Client: What surface does this minibinder cover on its target, a DUF7529 family protein from Halomicrobium?

The target is MSDDSGSGPFETDGWERMMADVHAMAQDYRADGRLVVACHPDDVTVIVGGGDDESRRAGLDVLVPDDEYEAVRDVLDGRSIDRVDVYRAPGDERIYLLFAAECADGCAVLLPAYYDLADRNHLERAAAERGLAAYVRRLAANEAVEIDLADPSLLFPD

The starting binder is MKWSPELPEDGGVRATVEPDPADPDTARVVVEADGDAAAVERVVRRAARALRGYRRVLLELRR

Predicted complex (target, then binder):
């Protein structure tokens, strides 16, 4: 009755529940009269550095549809992020994250993400050595919108 | 999904959201308030976003 391909409960179910929550949160922001961009990432990858300019990047590379990338870039252009609230929920062998980047004028970006527990140690080490950011990216280029994660410890459960 | 926010602090006000040990569908929201009413309102509003995975909320205010 269930399909087997890519339908493991933790991978499909957890992501779907996360995205439903993000949708509902976006509706709450809009009910408060706020401009909000709620992203629907296509892929999230842990970055812990390499051997070139990208070796300075550490954190989460969040690939989003082109229109969402443009919306994030437009919302944050000319605005400073006042705070990034971090919401964390456990999944099966991964940690689900929601970054709510709040601007002083009330606009916000809701950026869902995750990391596999297998990558946790590498991500924690990168956090300690250089800090972490979320990098909002579209498929076509190296160009990314960087959202600094001021307290990386919030990404990790005790 | 039952989210755990960072400890949202605003002008000496902080809220924690966690499941009630006796009933995981109930959220325990602990507000530690050493700030003004506007700060309390902002912190509670942030915590409320974490409440989506819960059916009931138990609010505990600390002095």
């Amino acid at each position: 009755m269930s399909d087997d391909s890519g339908s493991g409960p933790f991978e499909t179910d957890g992501w779907e529940r996360m995205m439903a929550d993000v949708h509902a949160m976006a509706q709450d922001y809009r009910a408060d009269g706020r401009l909000v961009v709620a992203c629907h990432p296509d892929d999230v990858t842990v970055i812990v550095g390499g051997g070139d300019d990208e070796s300075r990047r550490a954190g989460l590379d969040v690939l989003v549809p082109d229109d969402e990338y443009e919306a994030v870039r437009d919302v944050l252009d000319g605005r400073s992020i006042d705070r990034v609230d971090v919401y964390r929920a456990p999944g099966d062998e991964r940690i689900y994250l929601l970054f709510a980047a709040e601007c002083a004028d009330g606009c916000a970006v809701l950026l869902p993400a995750y990391y596999d527990l297998a990558d946790r140690n590498h991500l924690e080490r990168a956090a300690a050595e250089r800090g972490l950011a979320a990098y909002v990216r579209r498929l076509a280029a190296n160009e990314a919108v960087e959202i600094d994660l001021a307290d990386p410890s919030l990404l990790f459960p005790d | 999904m039952k989210w755990s926010p960072e400890l949202p602090e605003d002008g000496g006000v902080r809220a924690t959201v966690e499941p009630d040990p006796a009933d995981p569908d109930t959220a325990r929201v602990v507000v530690e308030a050493d700030g003004d009413a506007a700060a309390v309102e902002r912190v509670v509003r942030r915590a409320a976003r974490a409440l989506r995975g819960y059916r009931r909320v138990l609010l505990e205010l600390r002095r």

Consultant: It covers a helix and the neighboring strands. The binder's opening loop runs along target Val86 to Ala89, while its helix faces target Tyr87 and Met25. All structures here are computed, and every effect reflects a prediction model's rating of the interface, not a measurement.

Client: What does Lys2Trp/Arg45His do to the binder?

Consultant: Computed binding goes down sharply. Lys2 only grazes target Arg88 to Pro90, and Arg45 has no stable partner. The mutant cannot be placed reliably, and those sparse contacts don't explain why.

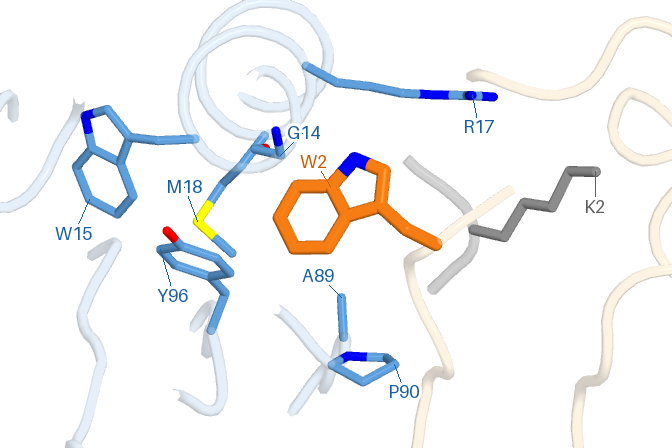
Lys2Trp near target Ala89 and Pro90, with the old side chain gray, the new one orange and target residues blue. These views use one predicted model apiece and draw its polar contacts as dashes; the text counts only contacts that most of the models share.

Client: And Trp3Asp/Arg49Glu/Arg52Trp?

Consultant: A large predicted loss, with no dependable pose. Binder Trp3 nestles among target Met18, Tyr87, Tyr96 and Leu98, a site aspartate probably suits poorly. Arg49's packing and Arg52's salt bridge to target Asp28 are also at stake.

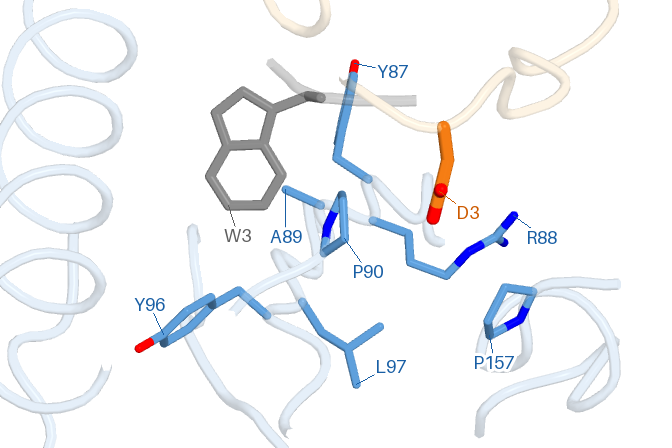
Trp3Asp overlaid on the earlier pose, with target Tyr87, Tyr96 and Leu97.

Client: What about Arg45Ile/Arg46Asn?

Consultant: It ranks worse, and its placement is uncertain. Binder Arg46 hydrogen-bonds to target Tyr87 through its backbone. Removing both positive charges may matter on a surface with so many acidic residues.

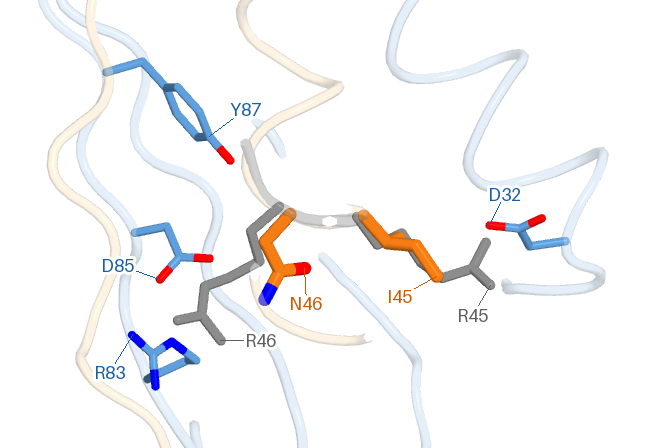
Arg45Ile/Arg46Asn overlaid on the earlier pose, with target Asp32, Asp85 and Tyr87.

Client: Arg49Gly/Arg52Phe?

Consultant: Far inferior by the score, without a trustworthy pose. Glycine cannot reproduce Arg49's packing against target Met25, Tyr29 and Tyr87, and phenylalanine cannot form a salt bridge with target Asp28. Either could be responsible.

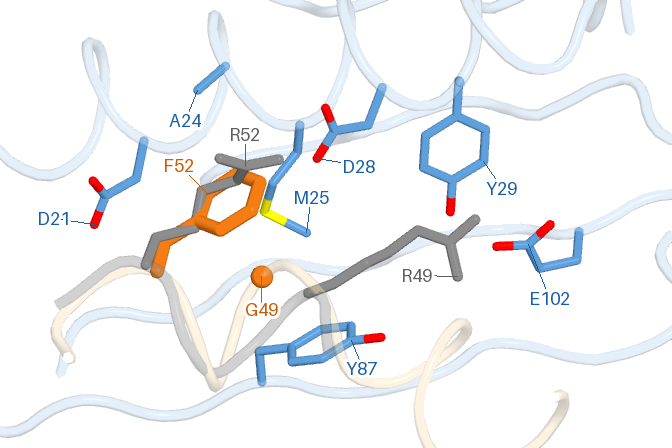
Arg49Gly/Arg52Phe overlaid on the earlier pose, with target Met25, Asp28 and Tyr29.

Client: How does Trp3Ile/Glu6Asn fare?

Consultant: It is predicted to weaken binding greatly, and no clear pose emerges. Isoleucine lacks tryptophan's broad ring and the NH that can hydrogen-bond to target Asp21. Hydrophobicity alone may not suffice, though Glu6, beside target Val86 and Leu154, changes too.

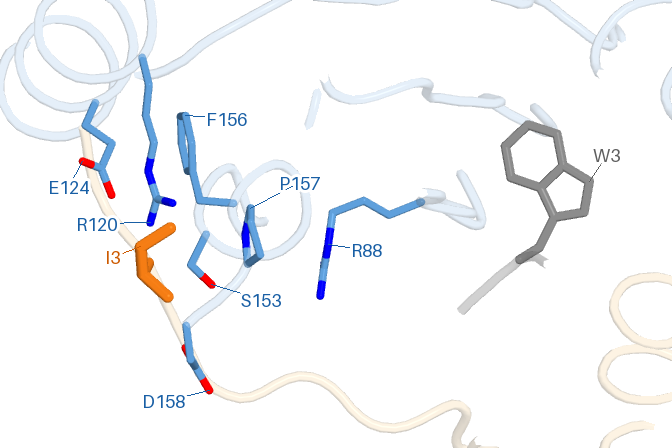
Trp3Ile overlaid on the earlier pose, with target Arg88, Phe156 and Pro157.

Client: Lys2Pro/Glu6Tyr?

Consultant: This mutant ranks worse, with an unresolved pose. Proline might distort the loop beside Trp3, or tyrosine might disturb Glu6's backbone pairing with target Val86.

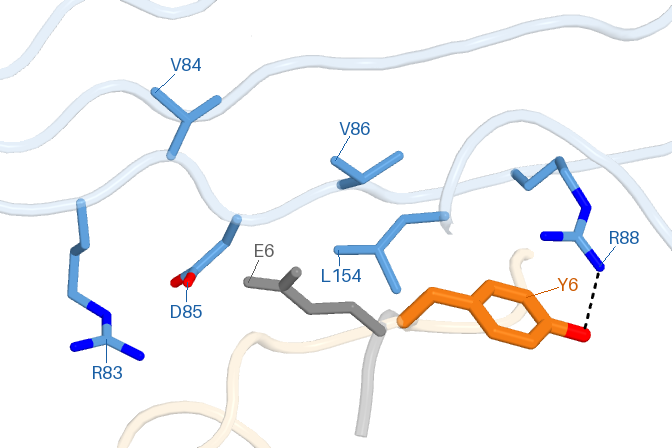
Glu6Tyr with target Val86, Arg88 and Leu154.

Client: What happens with Glu6Arg/Arg46Lys?

Consultant: Computed binding is essentially unchanged. Arg6 still touches target Leu154 but loses the Val86 backbone bond, while Lys46 forms salt bridges with target Asp85 and Glu102. These and small shifts elsewhere may cancel out. The starting binder remains the working design.

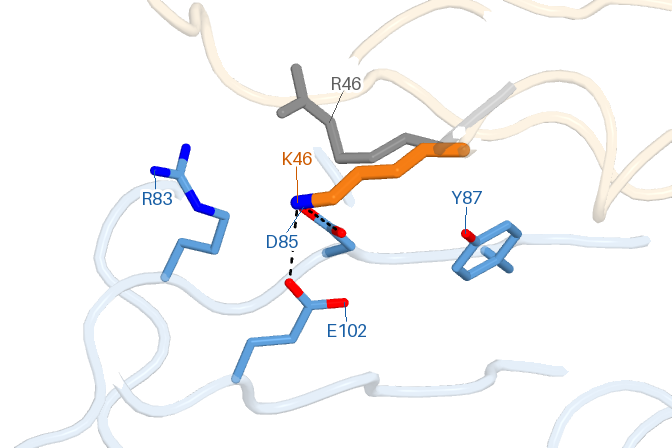
Arg46Lys with target Arg83, Asp85 and Glu102.

Client: And Ser4Glu/Glu6Val?

Consultant: It ranks about level, so neither mutation is kept. Glu4 preserves the backbone bond to target Arg88. Val6 keeps touching target Leu154 without bonding to Val86, so that bond appears dispensable.

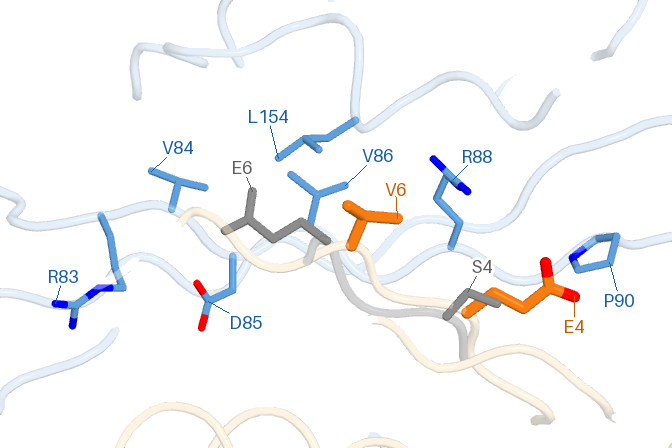
Ser4Glu/Glu6Val with target Val86, Arg88 and Leu154.

Client: Glu6Arg/Pro8Leu?

Consultant: A large predicted gain, making this the working design. Arg6 now lies against target Arg88 despite their like charges, forms a salt bridge with Asp158 and hydrogen-bonds to the backbone of Ser153 and Phe156. Leu8 rests on target Asp85, where proline had no steady contact, and binder Asp10 pairs with target Arg83. Since Arg6 brought no gain alongside Lys46, replacing proline may help the chain settle, but neither mutation is isolated.

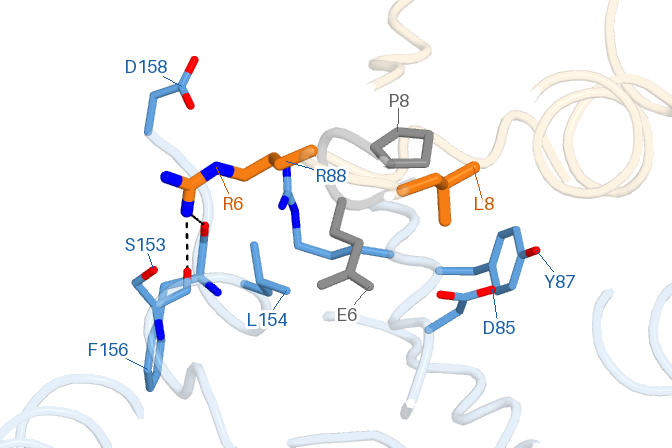
Glu6Arg/Pro8Leu with target Asp85, Arg88 and Asp158.

Client: From there, Met1Ser/Leu8Arg?

Consultant: Computed binding drops steeply, and the pose becomes unreliable. Serine is probably too short to replace Met1 among target Arg17, Met18, Ala89 and Tyr96. Leu8's contact with target Asp85 may suffer as well.

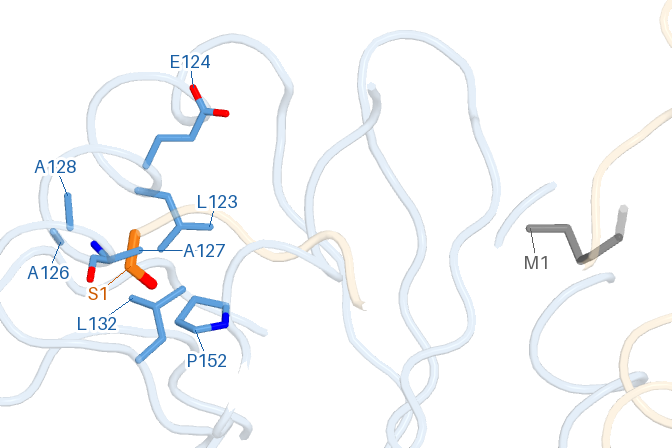
Met1Ser overlaid on the earlier pose, with target Leu123, Ala127 and Leu132.

Client: What about Ser4Glu/Arg55Glu?

Consultant: It is superior by the score and becomes the working design. Glu4 keeps the backbone pairing with target Arg88 and adds a salt bridge to it, while binder position 55 has no stable contact either way. The bridge is a plausible cause, although the earlier Glu4 mutant showed neither bridge nor gain, and the binder's overall charge also shifts.

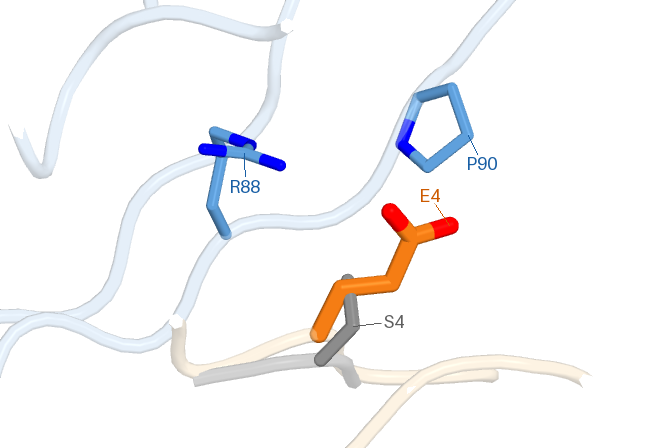
Ser4Glu with target Arg88 and Pro90.

Client: Pro5Ile/Arg46Leu?

Consultant: A predicted loss. Ile5 sits against target Tyr87 as proline does. Leu46, however, only brushes target Arg83 and Tyr87, giving up arginine's salt bridge to Asp85, which seems the likelier cost.

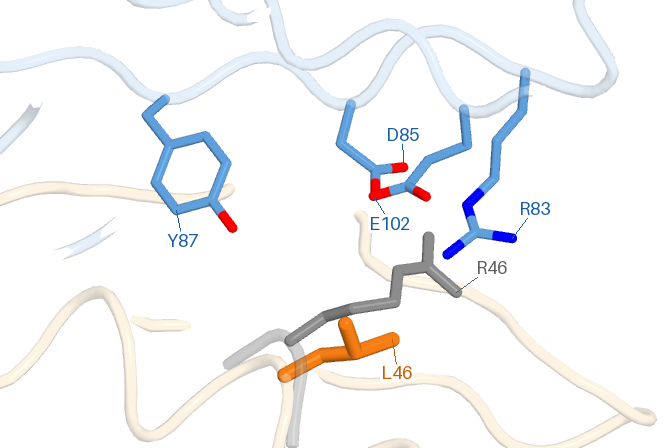
Arg46Leu with target Arg83, Asp85 and Tyr87.

Client: How about Met1Phe/Arg6Val?

Consultant: It ranks much worse. Phe1 retains most of methionine's contacts but no longer packs against target Asp21. Val6 trades target Arg88 and Asp158 for Leu154. Valine was tolerated there earlier, so either the rigid Phe1 ring fits poorly or position 6 matters more in this background.

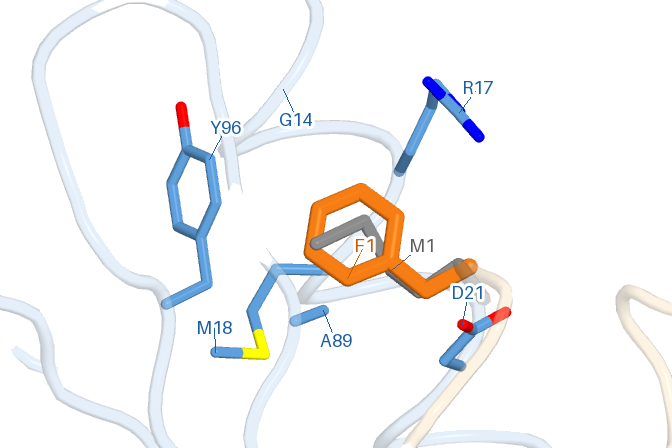
Met1Phe with target Met18, Asp21 and Tyr96.

Client: Glu9Gln/Arg46Val?

Consultant: This is predicted to weaken binding severely, leaving the pose in doubt. Glu9 scarcely reaches target Arg83, so suspicion falls more on Val46, which cannot form a salt bridge with target Asp85.

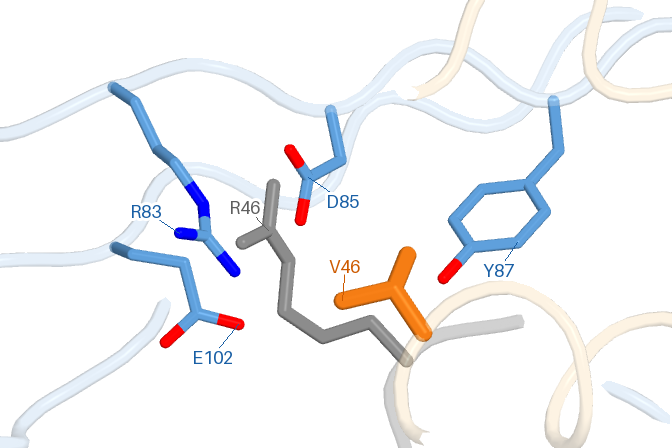
Arg46Val with target Arg83, Asp85 and Glu102.

Client: Lys2Tyr/Arg6Glu/Arg49Lys?

Consultant: Far inferior by the score, with no credible placement. Glu6 would put a negative charge where Arg6 pairs with target Asp158. Lys49 stays positive but may not match arginine's bonds to target Tyr29 and Glu102. Position 2 changes too, so the cause stays open.

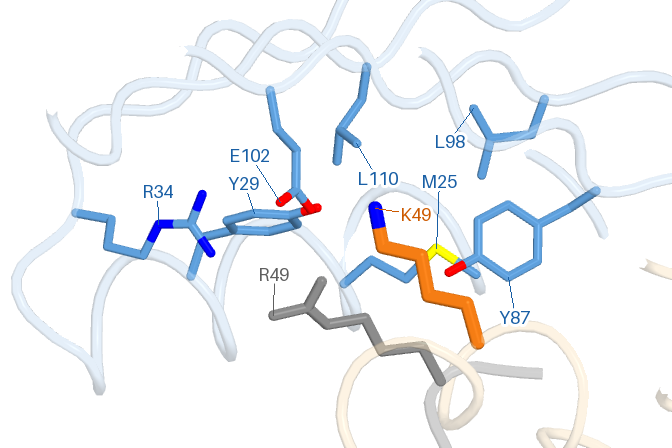
Arg49Lys overlaid on the earlier pose, with target Met25, Tyr29 and Glu102.

Client: And Glu4Asp/Arg46Glu?

Consultant: Computed binding falls a long way, and the model settles on no firm pose. Glu46 would likely repel target Asp85, and the shorter Asp4 may reach target Arg88 less easily.

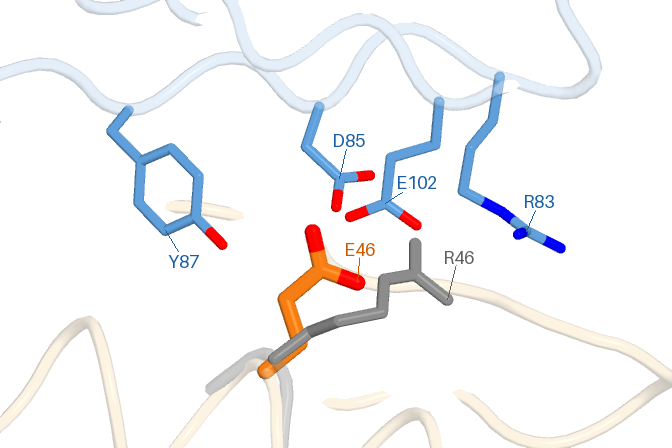
Arg46Glu overlaid on the earlier pose, with target Asp85 and Glu102.

Client: Glu9Asp/Arg46Phe?

Consultant: A large predicted loss. Phe46 lies against target Asp85 and Tyr87 but offers no charge, and Asp9 has no steady partner. Binder Glu4 also loses its salt bridge, and Arg6 and Leu8 lose packing, suggesting that the disturbance spreads along the chain.

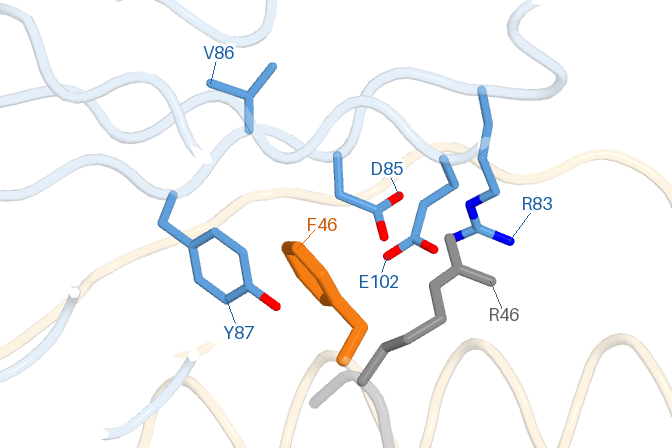
Arg46Phe with target Arg83, Asp85 and Tyr87.

Client: What about Pro5Ala/Arg6Pro/Glu18Arg?

Consultant: It ranks better, and all three mutations are kept. Ala5 stays against target Tyr87. Pro6 gives up the Asp158 salt bridge but packs against target Arg88 and Leu154 without a competing positive charge, and may stiffen the loop. Binder Trp3 adds contact with target Tyr96 and Leu97. Binder Arg18, unlike the glutamate, comes near target Arg88, a like-charge approach that doesn't explain the improvement. No single mutation can take the credit.

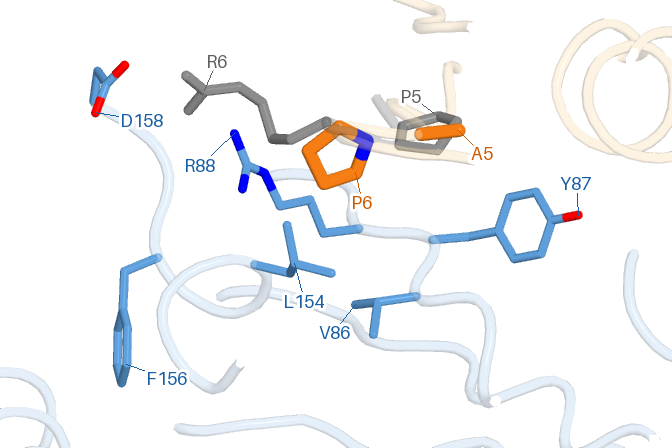
Pro5Ala/Arg6Pro with target Tyr87, Arg88 and Leu154.

Client: Which design is best overall?

Consultant: That one. It carries Ser4Glu/Pro5Ala/Glu6Pro/Pro8Leu/Glu18Arg/Arg55Glu relative to the start, ranks far better, and has a confidently predicted interface.

Its sequence is MKWEAPLLEDGGVRATVRPDPADPDTARVVVEADGDAAAVERVVRRAARALRGYERVLLELRR

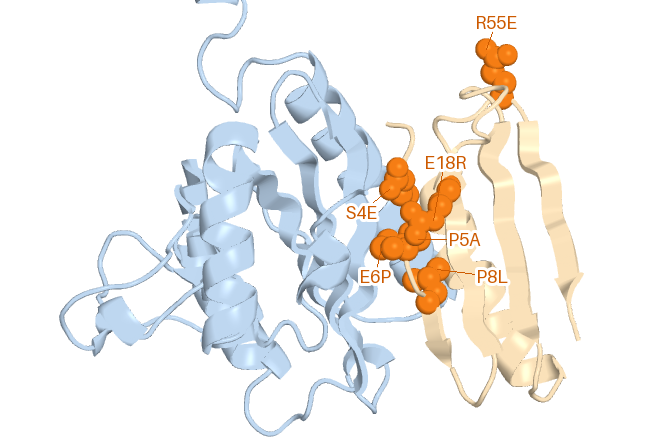
The whole final complex, with the target pale blue, the binder pale orange and side chains that differ from the start as orange spheres.

Client: So what does this target want from a binder?

Consultant: The predictions favor a loop anchored by a flexible, nonpolar Met1 and a large aromatic Trp3, both against target Met18 and Tyr96, with hydrogen bonds to Asp21. Along the target's strand, they favor binder Glu4 pairing with Arg88, a small residue at position 5 on Tyr87, Pro6 against Leu154, Leu8 on Asp85 and Asp10 opposite Arg83.

On the binder's helix, they favor positive charge at position 46 for target Asp85, and Arg49, whose long side chain spans target Met25, Tyr29 and Tyr87 and pairs with Glu102. Binder Arg45, facing target Asp32, and Arg52, beside target Ala24, also look worth keeping.

They argue against shrinking Met1 or Trp3, putting neutral or acidic residues at position 46, and replacing Arg49. Because every mutant combines mutations, each of these preferences is an inference.